Target, the UDP-N-acetylglucosamine transferase subunit ALG13 from leotiomyceta: MSQNGQERKKVCFVTIGATATFDELVRACTQPDFLRALSQEGYTDLLVQYGKNRKLWKEVIADKESLDQHGVDISGFSFRENGLAAQMQLAKGHPTDGSKEGVIVSHAGSGSILDALRLNVPLIVVPNPSLLDNHQQELAEVLEQQGYVIHGKLDNLALCIPQAEELRKRQRSWPPINSGPHRRAPGLQGVMDEEMGFLD

Starting design, an 88-residue minibinder: HDDDDEDNREMKAALRAFLEDFAEAARNFPDLRDVFRELARIFRDFPDDPHKAAIYIIIALLRQLQRYGGPVPDEMWRFARELLEILQ

Backbone model:
Amino acid sequence: MSQNGQERKKVCFVTIGATATFDELVRACTQPDFLRALSQEGYTDLLVQYGKNRKLWKEVIADKESLDQHGVDISGFSFRENGLAAQMQLAKGHPTDGSKEGVIVSHAGSGSILDALRLNVPLIVVPNPSLLDNHQQELAEVLEQQGYVIHGKLDNLALCIPQAEELRKRQRSWPPINSGPHRRAPGLQGVMDEEMGFLD
Amino acid sequence: HDDDDEDNREMKAALRAFLEDFAEAARNFPDLRDVFRELARIFRDFPDDPHKAAIYIIIALLRQLQRYGGPVPDEMWRFARELLEILQ
């Protein structure tokens, strides 16, 4: 039962998604203030899916000595052919290897949002301004208001890291899974027919 | 204007198609009747604002899936993804 002498991995996984560039997020998550926020909360690794813009990635990590001063190991990749489940799991951590639960930072893509919520790992959602209409921002705001995510902003991304630690505490205190709705009354087909008829 | 009305009709149609697909899938998961009823009610409650309807349907679905009284089928998480894609 060791409280010291071993450094356990705690991973921040940043994804910009598969279909569009999000250079602003790649830049924001490699800024000194963000790296310092990660280090202060015990993160050991920053893993970035940077998409197609490899030139930008080389630029943002070019000063490795300066980046290494924060004590956070930075790595990245363009895309994964088989999806992001392994990277999401790295951010979730594993009790058996001693890794700690980390955080996911994601564009507002539906797949990333659901994968993080399903894994019950803290999620910071950063809508992509080059793709945005008001709906992605409104969704992020409502999800945050309901306590599911942190709505991240590019100019204040570092502030989201301590907020993610508070979200982690809330996620651990959520009601037990067996609190779901109860089935009752008339058959399901009758209810479906009634409700669908109204939708016209 | 006409473009705004067309966008609203398209969103409304997408939500209706989602609800129809959800209803069909829920036949395989009998504990989801009240979930479907709640989603359909939300759709009715916002007849002139389908984007707001979509957002509240997402929230209601997520709440019910997290509080589901047993293992949530992978298919229901897939439907949650499809609903979020309507807003993307």
């Amino acid at each position: 039962m060791s409280q010291n002498g071993q450094e356990r991995k705690k991973v921040c996984f940043v994804t910009i998604g598969a279909t569009a560039t999000f250079d602003e997020l790649v830049r924001a998550c490699t800024q000194p203030d963000f790296l310092r926020a990660l280090s202060q909360e015990g993160y050991t690794d920053l893993l970035v899916q940077y998409g197609k813009n490899r030139k930008l990635w080389k630029e943002v990590i070019a000063d490795k000595e300066s980046l290494d001063q924060h004590g956070v190991d930075i790595s990245g990749f363009s895309f994964r052919e088989n999806g992001l489940a392994a990277q999401m799991q790295l951010a979730k951590g594993h009790p058996t290897d001693g890794s700690k639960e980390g955080v996911i930072v994601s564009h507002a893509g539906s797949g990333s949002i659901l994968d993080a919520l399903r894994l019950n790992v803290p999620l910071i959602v950063v809508p992509n301004p080059s793709l945005l209409d008001n709906h992605q921002q409104e969704l992020a705001e409502v999800l945050e208001q309901q306590g599911y995510v942190i709505h991240g902003k590019l100019d204040n991304l570092a502030l989201c890291i301590p907020q993610a630690e508070e979200l982690r505490k809330r996620q651990r205190s959520w009601p037990p899974i067996n609190s779901g709705p109860h089935r009752r009354a008339p058959g399901l087909q009758g209810v479906m027919d009634e409700e669908m008829g109204f939708l016209d | 204007h006409d473009d705004d009305d067309e966008d609203n009709r398209e969103m409304k149609a997408a939500l209706r198609a989602f609800l129809e697909d959800f209803a069909e899938a829920a036949r395989n998961f009998p504990d989801l009747r009240d979930v479907f009823r709640e989603l359909a009610r939300i759709f009715r409650d916002f007849p002139d604002d389908p984007h707001k309807a979509a957002i509240y349907i997402i929230i209601a679905l997520l709440r019910q899936l997290q509080r589901y009284g047993g293992p949530v089928p992978d298919e229901m998480w897939r439907f949650a993804r499809e609903l979020l894609e309507i807003l993307q």

The binder's third and fourth helices lie on a largely helical patch of the target, where Leu114, Leu117, Leu139, Val142 and Leu143 are bordered by Arg118, His135, Glu138 and Tyr148. Its first two helices start out against the target's C-terminal tail. Every residue numbered above 100 is the target's, and the rest are the binder's. All structures and binding changes here are computed, not measured.

## Position 51

Problem: Does histidine 51 to phenylalanine make the binder less sticky toward the target?

Solution: No, it is predicted to be stickier. In helix 3, His51 both hydrogen-bonds to and rests against the target's His135. Phe51 keeps only the packing, so a nonpolar ring seems to matter more than the bond. This candidate becomes the working design.

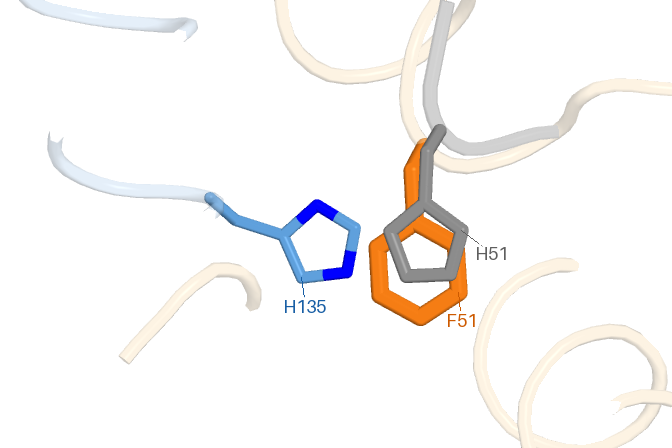
Histidine 51 to phenylalanine beside His135, with the old side chain gray, the new one orange and target residues blue. These views use one predicted model apiece and draw its polar contacts as dashes; the text goes by what most predictions agree on, which may be fewer bonds.

## Position 16

Problem: Would arginine 16 to proline compromise the binder's hold?

Solution: Yes, the predicted hold weakens. Arg16 forms a salt bridge with the target's Asp200, while Pro16 makes no lasting contact and the binder shifts. Proline may also distort helix 1. Arginine stays.

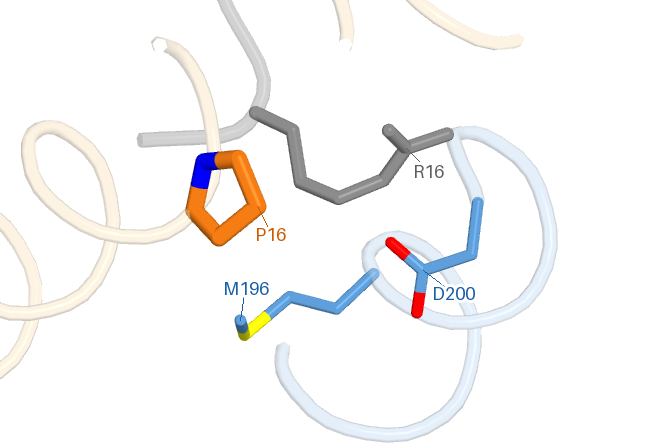
Arginine 16 to proline near Met196 and Asp200, with the old binder overlaid on the new pose.

## Positions 34, 44, 77 and 81

Problem: Are aspartate 34 to methionine, arginine 44 to histidine, tryptophan 77 to tyrosine and arginine 81 to tyrosine together likely to make the binder stickier?

Solution: No, the prediction is less sticky, and all are dropped. The helix 2 mutations remove faint contacts with the target's tail. In helix 4, Tyr77 keeps tryptophan's contact with Arg118 but loses Leu114. Tyr81 still meets Leu114, adds Gly111 and trades a salt bridge to Asp115 for a hydrogen bond. No single mutation can be blamed.

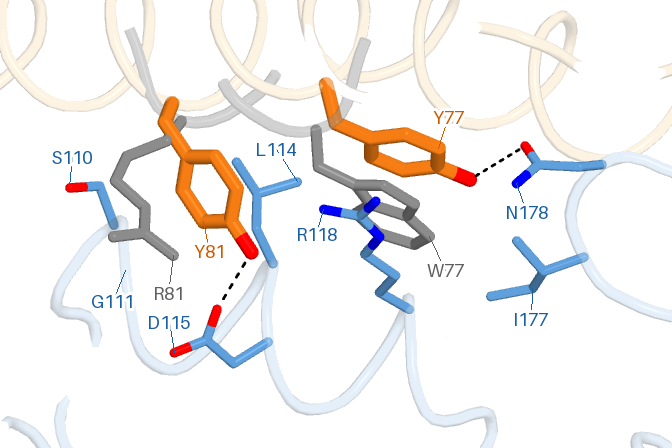
Tryptophan 77 and arginine 81 to tyrosine near Leu114, Asp115 and Arg118.

## Position 52

Problem: With lysine 52 to glutamate, does the binder become less sticky?

Solution: Yes, far less sticky in the model. Lys52, in helix 3, only grazes the target's Glu138. Glu52 loses that contact and the binder moves, plausibly because the two negative charges repel. Lysine stays.

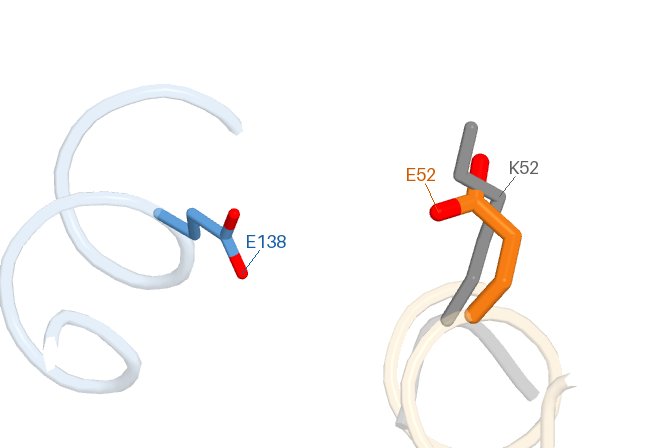
Lysine 52 to glutamate near Glu138.

## Position 87

Problem: Would leucine 87 to isoleucine loosen the binder's hold?

Solution: Unlikely; the predicted hold is about the same. Leu87, at the end of helix 4, sits against the target's Leu139, whereas Ile87 just brushes His135 in a shifted pose. This edge seems to tolerate either shape. Leucine stays.

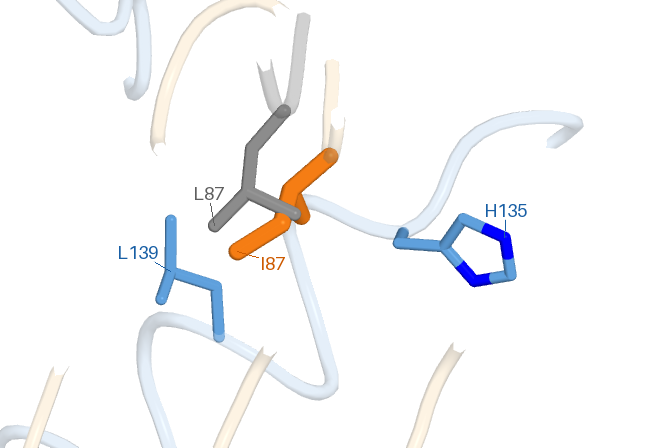
Leucine 87 to isoleucine near His135 and Leu139.

## Position 62

Problem: Is leucine 62 to alanine likely to make the binder stickier?

Solution: No, it is predicted to be less sticky. Both side chains reach the target's Leu117 from helix 3, but alanine's methyl group probably covers less of that greasy surface. The binder also resettles, parting Ile59 from Gln146. Leucine stays.

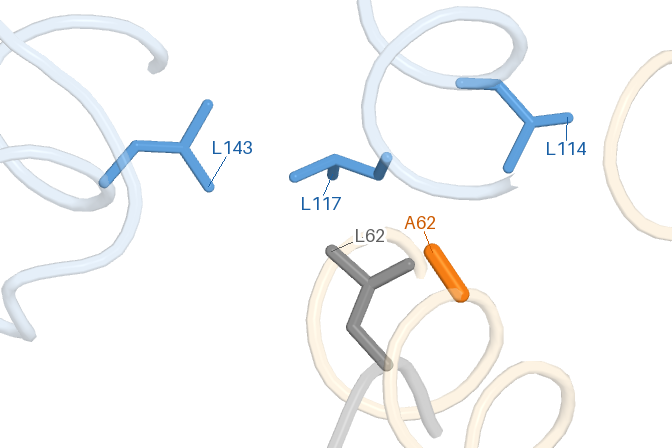
Leucine 62 to alanine near Leu114, Leu117 and Leu143.

## Position 66

Problem: Does glutamine 66 to tryptophan leave the binder less sticky?

Solution: Yes, less sticky by prediction. Gln66, late in helix 3, hydrogen-bonds to the backbone of the target's Leu117 and leans on Tyr148. Trp66 loses the bond but touches Leu117, Asn120, Tyr148 and Trp174. The rigid ring may nudge the binder out of place, since Ile59 leaves Gln146 and Leu87 leaves Leu139. The mutation is dropped.

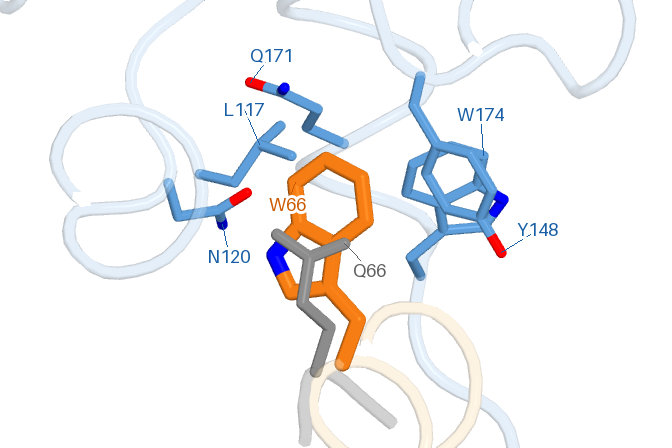
Glutamine 66 to tryptophan among Leu117, Asn120, Tyr148 and Trp174.

## Positions 20, 63, 80 and 81

Problem: Would glutamate 20 to proline, arginine 63 to aspartate, alanine 80 to threonine and arginine 81 to isoleucine together compromise the hold?

Solution: Yes, the predicted hold is far weaker, and none is kept. Asp63 adds a hydrogen bond and packing with the target's Tyr148. Thr80 and Ile81 stay on Leu114, though the Asp115 salt bridge goes. Position 20 makes no stable contact either way, but proline could disrupt helix 1. The contacts do not single out a cause.

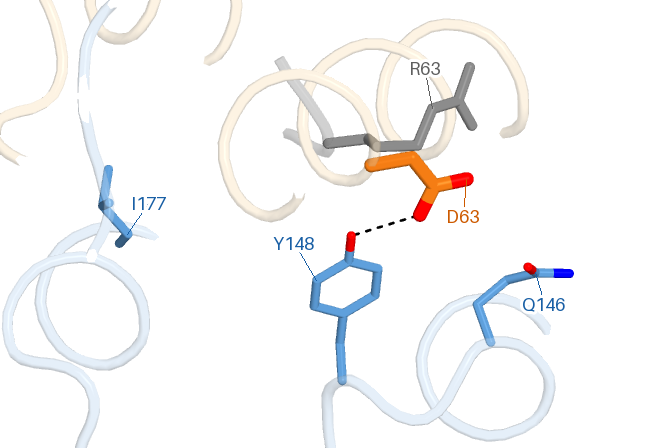
Arginine 63 to aspartate near Gln146, Tyr148 and Ile177.

## Positions 8, 66, 80 and 81

Problem: Are asparagine 8 to glutamine, glutamine 66 to arginine, alanine 80 to valine and arginine 81 to glutamate together likely to make the binder stickier?

Solution: Yes, it is predicted to be stickier, and all four enter the working design. Arg66 gives up the Leu117 backbone bond and lies against the target's Tyr148 and Trp174; its flexible chain may fit these rings better than tryptophan does. Val80 meets Leu114 more lightly than alanine, Glu81 keeps Leu114 but loses Asp115, and position 8 remains out of contact. The pose shifts, bringing binder residues 28–30 against target residues 182–184. The credit belongs to the set.

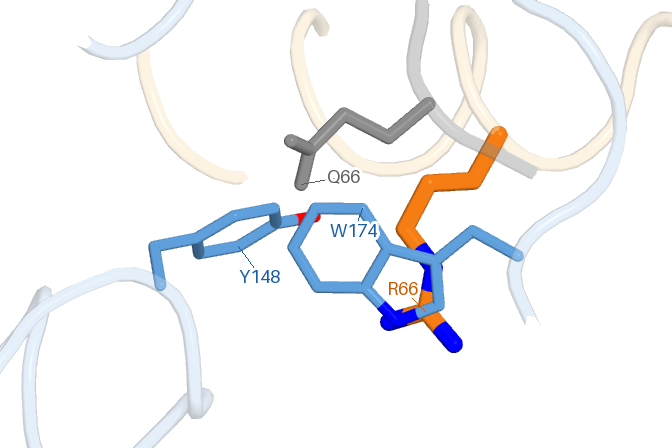
Glutamine 66 to arginine beside Tyr148 and Trp174, with the old binder overlaid on the new pose.

## Position 70

Problem: With glycine 70 to leucine, does the binder become less sticky?

Solution: No, the model has it stickier, and the mutation joins the working design. Gly70, in the loop after helix 3, makes backbone hydrogen bonds with the target's Ser179 and Gly180. Leu70 has no lasting contact, so the benefit is probably indirect. In the new pose residues 28–30 let go, Leu65 bonds backbone to backbone with Asn178, and Arg66 hydrogen-bonds to Asn120 and the Pro175 backbone.

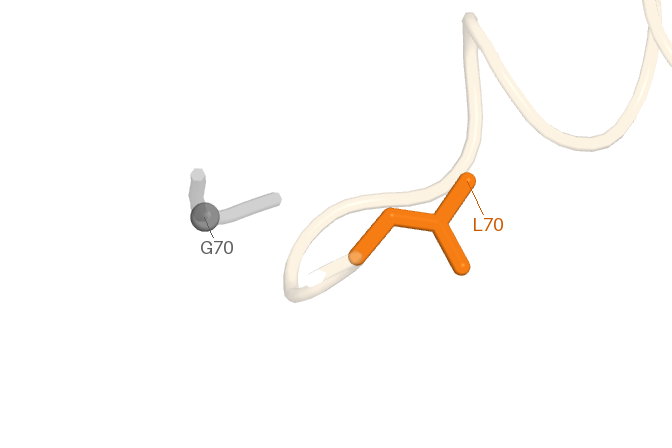
Glycine 70 to leucine, with the old binder overlaid on the new pose and no target residue close enough to draw.

## Position 59

Problem: Would isoleucine 59 to alanine compromise the binder's hold?

Solution: Yes, the expected hold is far weaker. From the middle of helix 3, Ile59 nestles against the target's Val142, Leu143, Gln146 and Tyr148. Alanine scarcely reaches them, probably leaving a hollow. The binder shifts and loses contacts with Asn178, and new ones with the tail do not compensate. Isoleucine stays.

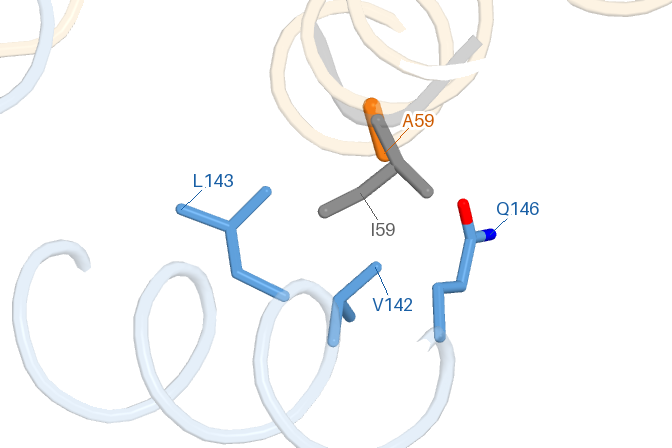
Isoleucine 59 to alanine near Val142, Leu143 and Gln146, with the old binder overlaid on the new pose.

## Position 47

Problem: Is proline 47 to alanine likely to make the binder stickier?

Solution: No, predicted binding is about unchanged. Neither side chain in this loop engages the target, which may be why the swap matters little despite a shifted pose. Proline stays.

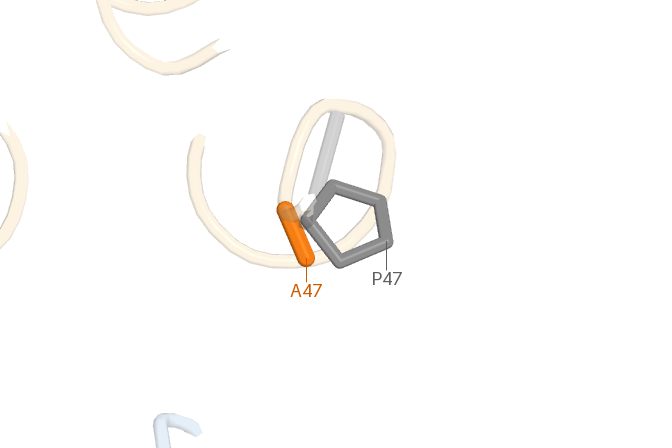
Proline 47 to alanine, with the old binder overlaid on the new pose and no target residue near enough to show.

## Positions 51, 52, 58 and 81

Problem: With phenylalanine 51 to lysine, lysine 52 to arginine, isoleucine 58 to methionine and glutamate 81 to isoleucine, does the binder become less sticky?

Solution: Yes, it is predicted to be far less sticky, and the set is dropped. Beforehand, Phe51 rests on the target's His135 and Glu81 on Leu114, while Lys52 and Ile58 skim Glu138 and Leu139. The candidate has no reliable pose, so its contacts are unknown. Losing the ring at 51 is one possible cause.

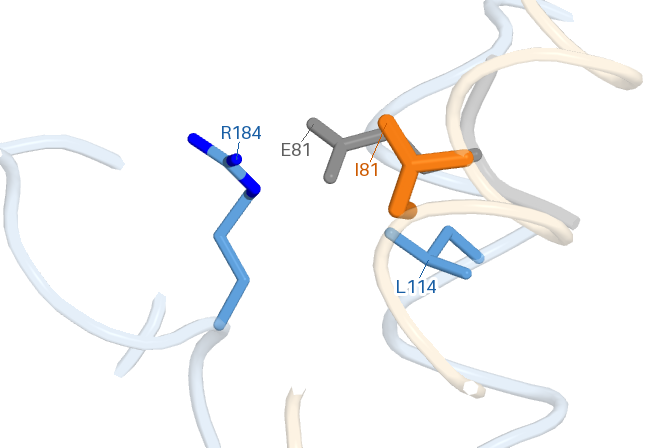
Glutamate 81 to isoleucine near Leu114 and Arg184, with the candidate overlaid on the earlier design's pose.

## Position 52 again

Problem: Would lysine 52 to arginine alone compromise the hold?

Solution: Unlikely; the predicted hold stays about the same. Arginine turns lysine's glancing contact with the target's Glu138 into packing and a salt bridge, without a clear gain. Either positive residue seems acceptable, so this mutation alone does not explain the previous candidate's decline. Lysine stays.

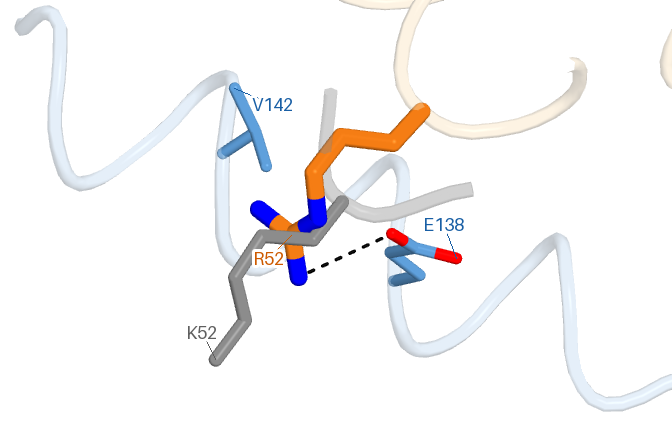
Lysine 52 to arginine near Glu138 and Val142.

## Position 46

Problem: Is phenylalanine 46 to asparagine likely to make the binder stickier?

Solution: No, it is modelled as about equally sticky. The pose moves, but this loop position has no steady hold on the target before or after. Phenylalanine stays.

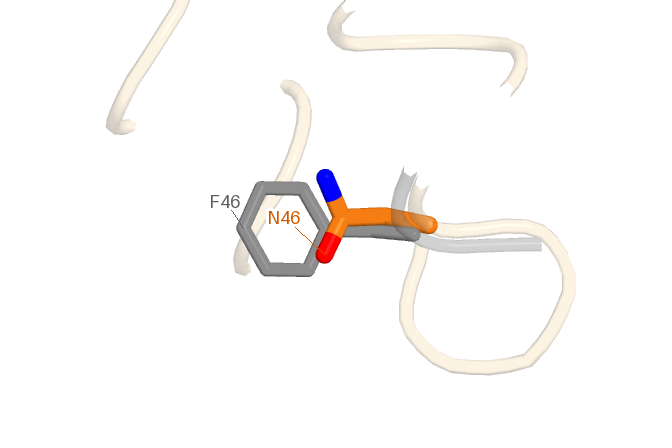
Phenylalanine 46 to asparagine, with the old binder overlaid on the new pose and no target residue within drawing range.

## What this target wants

The best design overall carries Gln8, Phe51, Arg66, Leu70, Val80 and Glu81. It has a confidently modelled interface and is predicted to bind far better than the start.

Final sequence: HDDDDEDQREMKAALRAFLEDFAEAARNFPDLRDVFRELARIFRDFPDDPFKAAIYIIIALLRQLRRYGLPVPDEMWRFVEELLEILQ

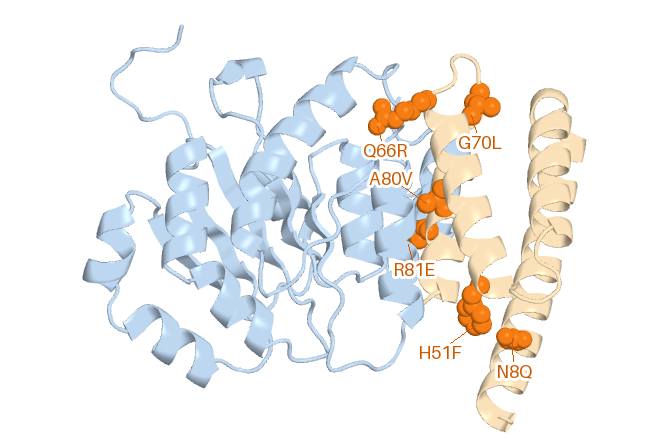
The final complex, with the target pale blue, the binder pale orange and side chains that differ from the start as orange spheres.

The predictions favor an interface carried by binder helices 3 and 4. It wants substantial hydrophobic side chains at 59, against the target's Val142 and Leu143, and at 62, against Leu117, with a nonpolar ring at 51 on His135. Arg66, introduced as part of a set, reaches Asn120 and Trp174, and Leu70 seems to help indirectly. In the final model, Trp77 and Leu84 cover the target's Leu114 region and Asp74 pairs with Arg118, though none of them is tested alone.

The predictions argue against alanine at 59 or 62, a negative charge at 52 facing Glu138, tryptophan at 66 and proline at 16. The substitutions tried at 46, 47 and 87 make little difference.